Researcher: The target is an ACT domain-containing protein from Actinomycetes.

Target sequence: MGAAFHRVEVSVSDPGEMRSLREHLRRVPGVEVTQIPGTPADGELGVWDVLQVVAAGSGALAVAARSLPAFIRSRRSNVSVTVETTNRTVTITVDNVDDAMPIVEKALDA

Starting antibody Fv, heavy (HC) and light (LC) chains, each numbered sequentially: VH: QVQLQQSGPGLVKPSGTLSLTCAVSGASFTVGVYSSWVRQSPGRGLEWIGGILSSGRATYSPSLKSRVTMSVDQPKNQFSLHLTSVTAADTAVYYCARTNGDDYYWGQGTLVTVSS VL: DIQLTQSPSSLSVSVGDRVTITCRASQAIEELLAWYQQKPGKAPKLLLYAADILQSGVPSRFSGSGSGTDFTLTISSLQPEDFATYYCQHQLDPMFFGGGTKVEIK

Here is the predicted structure of the unmutated complex.
């Protein structure tokens, strides 16, 4: 077993949608999804939780990423989903999906 | 090299329990590994039974959910399928499978016949 | 539940033909579809995932397309080893398979 894991953090603009996002991502085979506290920025007293998404292979993260537009489009209100990798942070909205998804997918390959 | 070796009885009586085990060699159960069972009735298509993560979180096909359980035995490097209250409709070739999202491995298949 | 309908159920073709197989989902599944090849007596083999991503080791004559509900698998020039049954599968839980498309020699 290699020691390498692929990990991203995913969050949603509406904290009331966190459970729905977690359960959506848990439908992807080969990822483990854990809800963890976010890291406060300097001067902040609290932050929203994020979802830690972990896979042994990058292909599972690619499937997880490609599932996010379906989640966003299914919400009654406009939400955004933020994907944070080691090198990039990308926020996906209903309006920018076509531009955002290639950037997310490229960042997951890094 | 990763190999999946299936074991378990090929004949099960009606109303009994079908039990199969898939032994993995060449890899261990790590975070993100997904282990699954698929079956194929004679002359028919593939049917997903369920899958289980190394953490023990399992999901099952809705049509089989009331009768199926899966488990991982990490010390023995194995995962298992149990299907209860079997009928002739459960006669099929059963395959185990393992993926980490990049690499896909399959067992050799086990024909299980449900017959008195 | 997502239902996947493959068409045609079977094809009779010759080596060198361009082969197109379709899979239709009962509701939109974005790009979350995999394609498998299965030969008699063998376990299935993954060809493509996420609609159009080629699995490592799969020949480039295989390609996929589609988003939403309508998906295709294309073999650009059929080879003798490509006679098999092909299945689509939804890549989110529950991961139902399509009914299969048998590709056989004319």
């Amino acid at each position: 077993m290699g020691a390498a894991f692929h990990r991203v953090e995913v969050s949603v603009s509406d904290p009331g949608e966190m459970r729905s996002l977690r359960e959506h991502l848990r439908r992807v085979p080969g990822v483990e999804v854990t809800q963890i506290p976010g890291t406060p920025a300097d001067g902040e007293l609290g932050v929203w939780d994020v979802l830690q998404v972990v896979a042994a292979g990058s292909g599972a993260l690619a499937v997880a990423a490609r599932s996010l537009p379906a989640f966003i489009r299914s919400r009654r209100s406009n939400v955004s989903v933020t994907v944070e990798t080691t090198n990039r942070t990308v926020t996906i909205t209903v309006d920018n999906v076509d531009d955002a998804m290639p950037i997310v997918e490229k960042a997951l390959d890094a | 090299q990763v190999q999946l070796q299936q074991s378990g009885p090929g004949l099960v009586k009606p109303s009994g329990t079908l039990s199969l085990t898939c032994a993995v060699s060449g890899a261990s159960f790590t975070v993100g590994v997904y282990s699954s069972w698929v079956r194929q009735s004679p002359g028919r298509g593939l049917e997903w039974i369920g899958g289980i993560l190394s953490s023990g979180r399992a999901t099952y096909s809705p049509s089989l959910k009331s009768r199926v359980t899966m488990s991982v035995d990490q010390p023995k490097n194995q995962f298992s399928l149990h299907l209860t209250s079997v009928t002739a409709a459960d006669t099929a070739v059963y395959y185990c499978a393992r993926t980490n999202g990049d690499d896909y491995y399959w067992g050799q298949g086990t024909l299980v016949t449900v017959s008195s | 539940d997502i239902q996947l309908t493959q068409s045609p159920s079977s094809l009779s073709v010759s080596v060198g033909d361009r082969v197109t197989i379709t899979c239709r989902a009962s509701q939109a599944i974005e790009e979350l579809l995999a394609w498998y090849q299965q030969k008699p007596g063998k376990a299935p083999k993954l060809l493509l995932y996420a609609a159009d991503i080629l699995q490592s080791g799969v020949p480039s004559r295989f390609s996929g397309s589609g988003s939403g509900t309508d998906f295709t698998l294309t073999i650009s020039s059929l080879q003798p080893e490509d006679f098999a049954t092909y299945y689509c599968q939804h890549q989110l839980d529950p991961m139902f398979f399509g009914g299969g498309t048998k590709v056989e020699i004319k």

Every structure and binding outcome discussed here is a computational prediction, not a measurement.

What does LC L32→Y in CDR-L1 do?

Modeller: It is predicted to impair binding severely. The leucine rests against the target's helical residues R66 and S67, whereas the tyrosine mutant has no reliable docked position. A rigid, polar-tipped ring may fit there poorly.

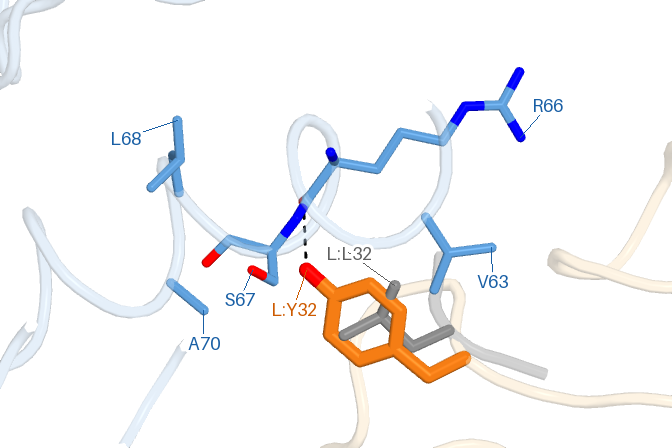
LC L32→Y near target R66 and S67, with the old side chain gray, the new one orange and target residues blue. In every panel, a dashed line is a polar contact in that particular model; the text goes by what most predictions agree on, which may be fewer bonds.

Researcher: And LC Q91→V/L92→Q, in CDR-L3?

Modeller: Expected affinity drops sharply. LC Q91 lies against target V63, and LC L92 against target R27 and V28. The swaps shorten one side chain and make the other polar, but with no dependable model of the complex, neither can be singled out.

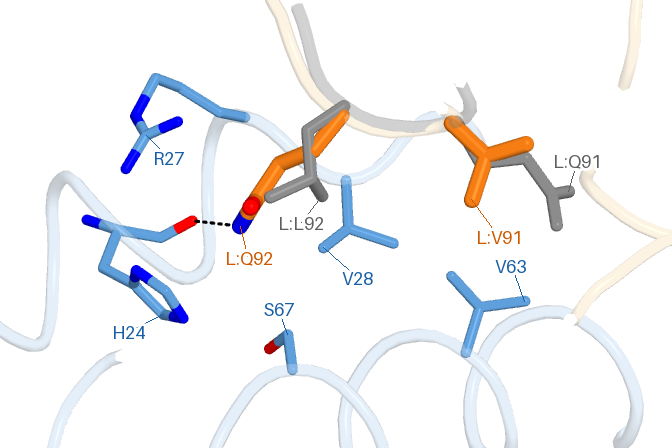
LC Q91→V/L92→Q, with target R27, V28 and V63.

Researcher: What about HC D102→L/LC L92→E?

Modeller: This pair is also predicted to impair binding greatly, leaving the docking uncertain. HC D102, in CDR-H3, hydrogen-bonds to the backbone of target S58 and G59, which a leucine side chain cannot do. Meanwhile, the glutamate puts a charge beside hydrophobic target V28.

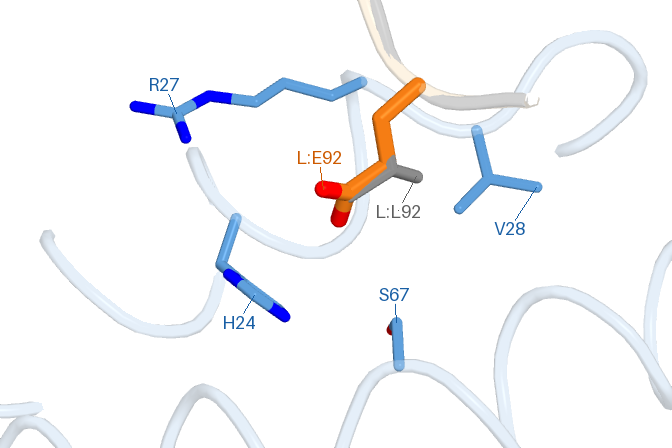
LC L92→E beside target R27 and V28.

Researcher: How does HC Y34→P/LC I53→V fare?

Modeller: It is expected to reduce affinity substantially. HC Y34, in CDR-H1, covers target P29, and LC I53, in CDR-L2, leans on target R66. No convincing complex emerges. Both replacements offer less surface, and proline may also distort its loop.

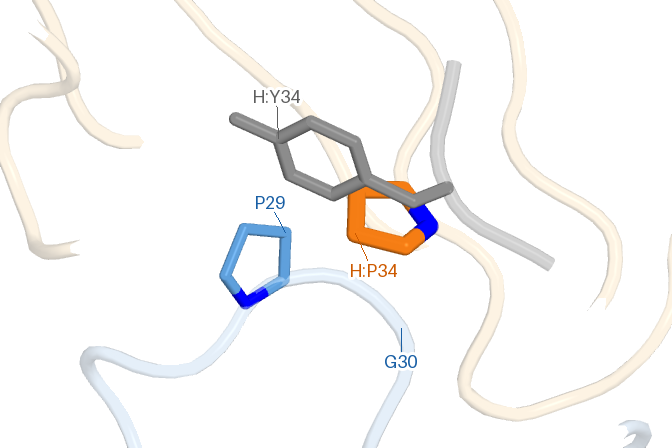
HC Y34→P laid onto the earlier design's pose, near target P29 and G30.

Researcher: Suppose we combine HC S55→N/LC L92→E.

Modeller: Binding is predicted to be badly impaired, with no settled orientation. HC S55, in CDR-H2, hydrogen-bonds to target E32, and asparagine may not reproduce that geometry. Both mutants carrying LC L92→E lose heavily, which casts suspicion on it without isolating it.

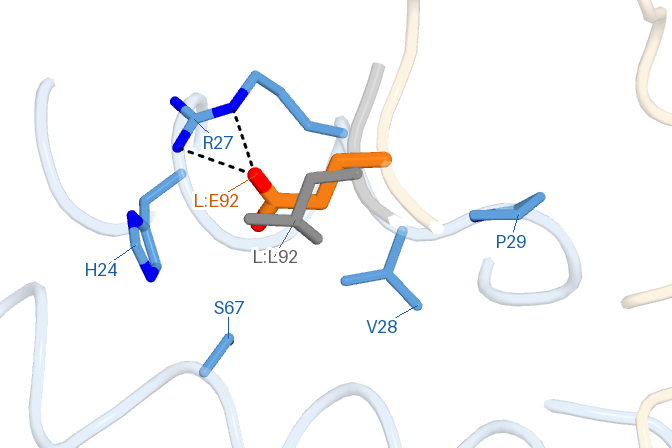
LC L92→E among target H24, R27 and V28.

Researcher: What happens with HC T30→V/LC L32→W?

Modeller: That is expected to reduce affinity, though less drastically. HC residue 30 moves from target M1 to F5. The tryptophan keeps target R66 and S67 and adds V63, but LC E30 loses its packing on target A70, and LC E31 its packing on R66. The ring may displace its neighbours.

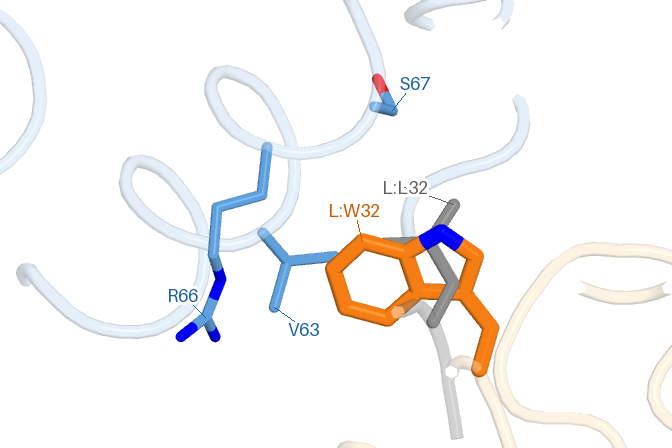
LC L32→W against target V63, R66 and S67.

Researcher: And HC Y34→D/LC D52→G?

Modeller: The prediction is much impaired binding, with no trustworthy placement. The swaps remove the aromatic ring over target P29 and the salt bridge from LC D52 to target R66. Either could matter, so the starting design remains the current lead.

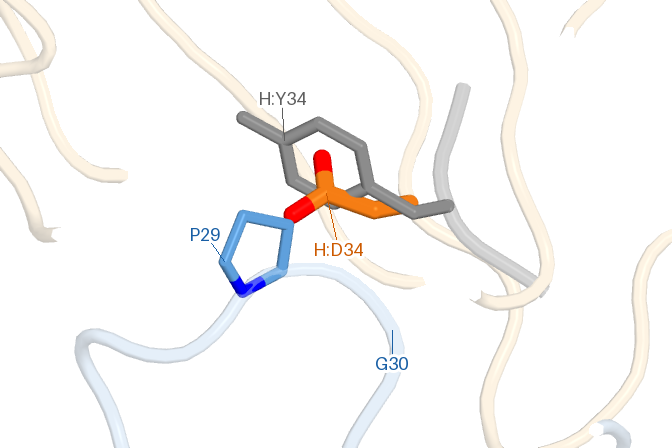
HC Y34→D beside target P29 and G30.

Researcher: What does LC M95→V do, in CDR-L3?

Modeller: It is predicted to improve binding and becomes the current lead. The methionine touches target P29, while the valine makes no lasting contact with the target. The contacts therefore don't explain the gain, although a compact, branched residue might steady the loop.

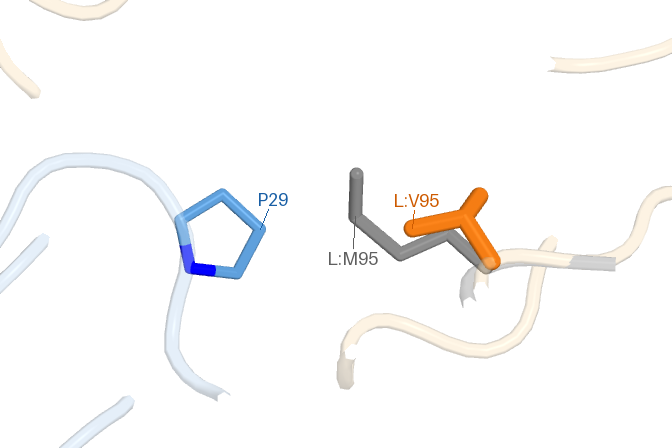
LC M95→V near target P29.

Researcher: On that background, what about HC Y34→F/R57→D?

Modeller: It is expected to reduce affinity greatly. In the current lead, HC Y34 contacts target P29 and G30, while HC R57 lies along target R26, despite their like charges, and forms a salt bridge with target E32. The mutant cannot be docked reliably. Aspartate might repel E32, but the missing tyrosine hydroxyl could also contribute.

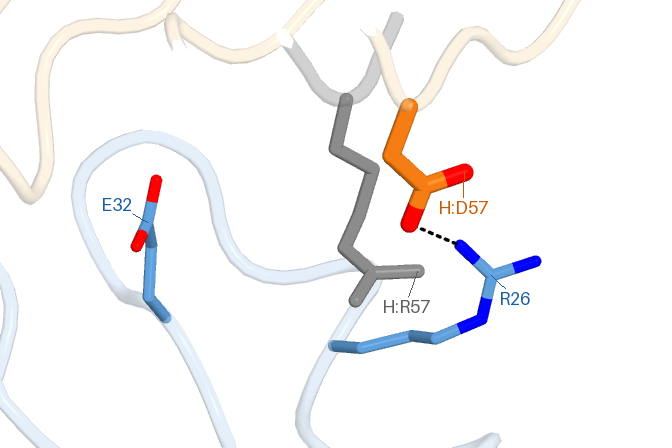
HC R57→D with target R26 and E32.

Researcher: And LC L32→R?

Modeller: Predicted binding is severely impaired, and no clear binding mode remains. Arginine would bring positive charge to where leucine meets target R66 and S67. Taken with tyrosine and tryptophan, this suggests a preference for a modest aliphatic side chain.

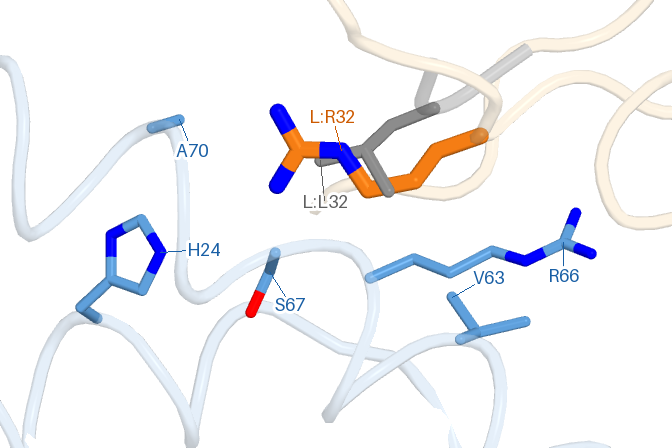
LC L32→R near target R66 and S67.

Researcher: How about HC L53→S/LC A50→N?

Modeller: Together they are expected to enhance affinity, and both join the current lead. In CDR-L2, the alanine contacts target R66. Asparagine keeps that packing, adds target V63 and hydrogen-bonds to the backbone of target A62.

In CDR-H2, the leucine lies on target G30 and E32, whereas serine only grazes E32. However, HC S54 and S55 gain hydrogen bonds to that glutamate, perhaps because the loop can approach more closely. HC V31 loses target V54, and LC Y49 loses target G59. The credit cannot be divided between the swaps.

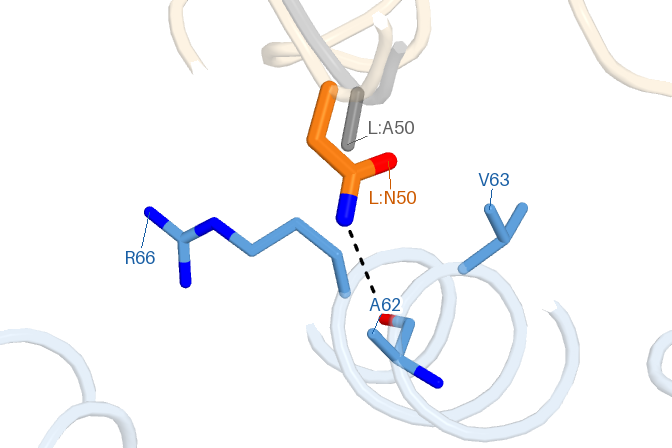
LC A50→N with target A62, V63 and R66.

Researcher: What comes of LC L92→V/D93→Q?

Modeller: A large reduction in affinity is expected. Valine retains target R27 and V28 but loses the leucine's contact with S67, while glutamine hydrogen-bonds to target R27 much as aspartate does. The antibody shifts, breaking the backbone hydrogen bonds from HC S55 to target E32 and from HC G101 to target A60.

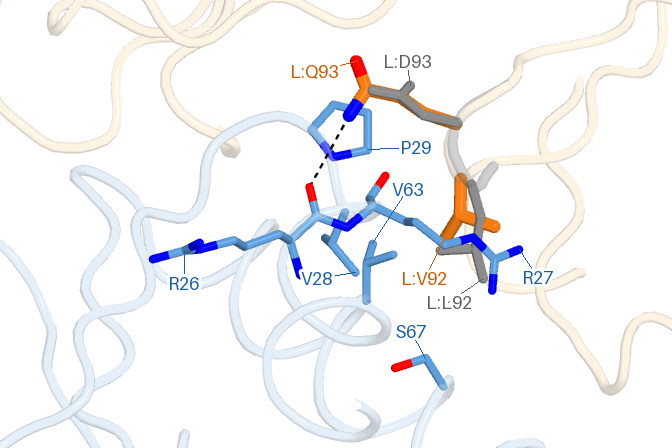
LC L92→V/D93→Q, with target R27, V28 and S67.

Researcher: And HC Y34→M alone?

Modeller: It is predicted to impair binding strongly. Methionine still touches target P29, and HC V31 regains target V54, but HC S55 loses its hydrogen bonds to target E32. Tyrosine may help position the neighbouring loop. Every mutant replacing it fares poorly, although only this one isolates the position.

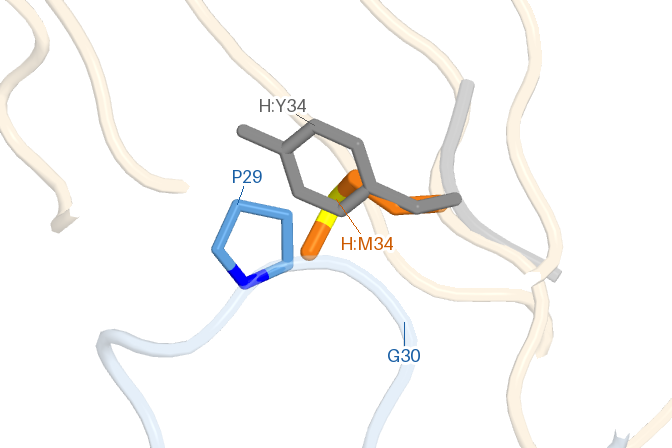
HC Y34→M beside target P29 and G30.

Researcher: What about HC S53→N/LC L92→F?

Modeller: Expected affinity is greatly reduced despite added contacts. Phenylalanine keeps the leucine's partners and adds target H24, asparagine hydrogen-bonds to target E32, and HC T30 and V31 gain packing. But HC S55 again lets go of E32, and HC R57 leaves target R26. The new contacts may come at the expense of better ones.

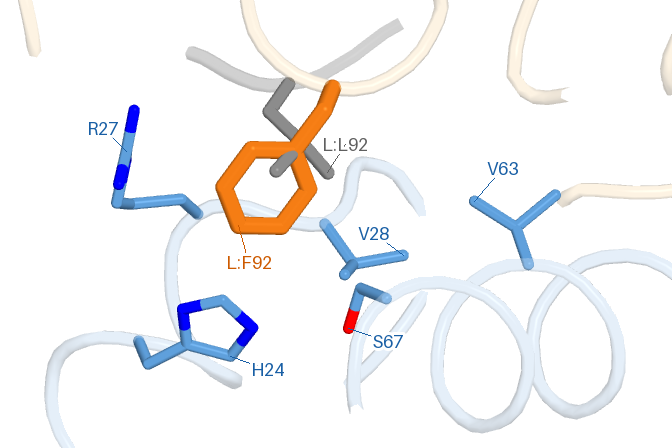
LC L92→F among target H24, R27, V28 and S67.

Researcher: And HC G32→A/LC D93→T?

Modeller: This mutant is predicted to improve binding, and both swaps are kept. The CDR-H1 glycine only brushes target G30, V31 and E32, whereas alanine nestles against target F5 and A55, plausibly filling a small hydrophobic space. Threonine trades the aspartate's packing on target R27 for another hydrogen bond to that residue's backbone. LC Q91 regains target V63, while HC V31 loses target E32. Either swap could be responsible.

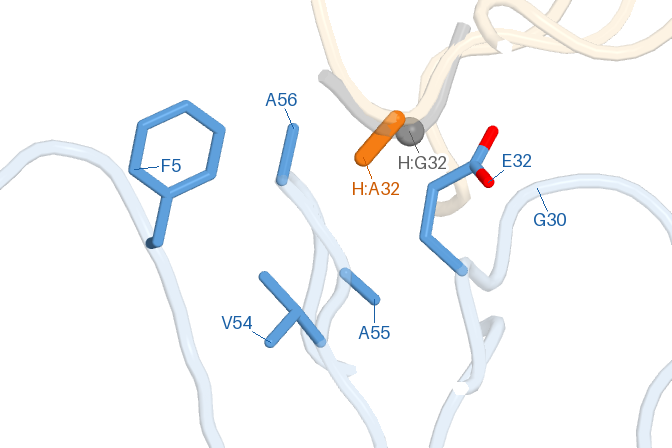
HC G32→A near target F5 and A55.

Researcher: Which design is best overall?

Modeller: That one, carrying HC G32→A/L53→S and LC A50→N/D93→T/M95→V. It is predicted to improve binding greatly over the start, and its interface is modelled with confidence.

Its sequence is: VH: QVQLQQSGPGLVKPSGTLSLTCAVSGASFTVAVYSSWVRQSPGRGLEWIGGISSSGRATYSPSLKSRVTMSVDQPKNQFSLHLTSVTAADTAVYYCARTNGDDYYWGQGTLVTVSS VL: DIQLTQSPSSLSVSVGDRVTITCRASQAIEELLAWYQQKPGKAPKLLLYNADILQSGVPSRFSGSGSGTDFTLTISSLQPEDFATYYCQHQLTPVFFGGGTKVEIK

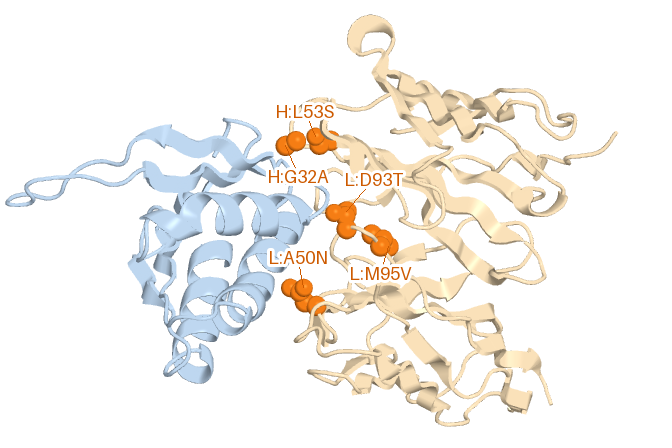
The whole final complex, with the target pale blue, the binder pale orange and side chains that differ from the start as orange spheres.

Researcher: So what does this target want from a binder?

Modeller: The predictions favor compact side chains and hydrogen bonds, many of them to the target's backbone. On the heavy chain, that means alanine at HC 32 against target F5 and A55, tyrosine at HC 34 over target P29, and a small HC 53 beside serines HC 54 and 55, which hold target E32. HC N100, G101 and D102 bond to the target backbone from G57 to A60.

On the light chain, they favor leucine at LC 32 against target R66 and S67, and at LC 92 against target R27 and V28. Asparagine at LC 50 and threonine at LC 93 reach the backbone of target A62 and R27 respectively, LC E30 pairs with target R73, and valine is preferred to methionine at LC 95. Several of these preferences rest on paired swaps or on contacts alone.

The predictions argue against large rings or positive charge at LC 32, replacing HC Y34 or LC L92, and adding contacts at the cost of the hydrogen bonds between HC S55 and target E32.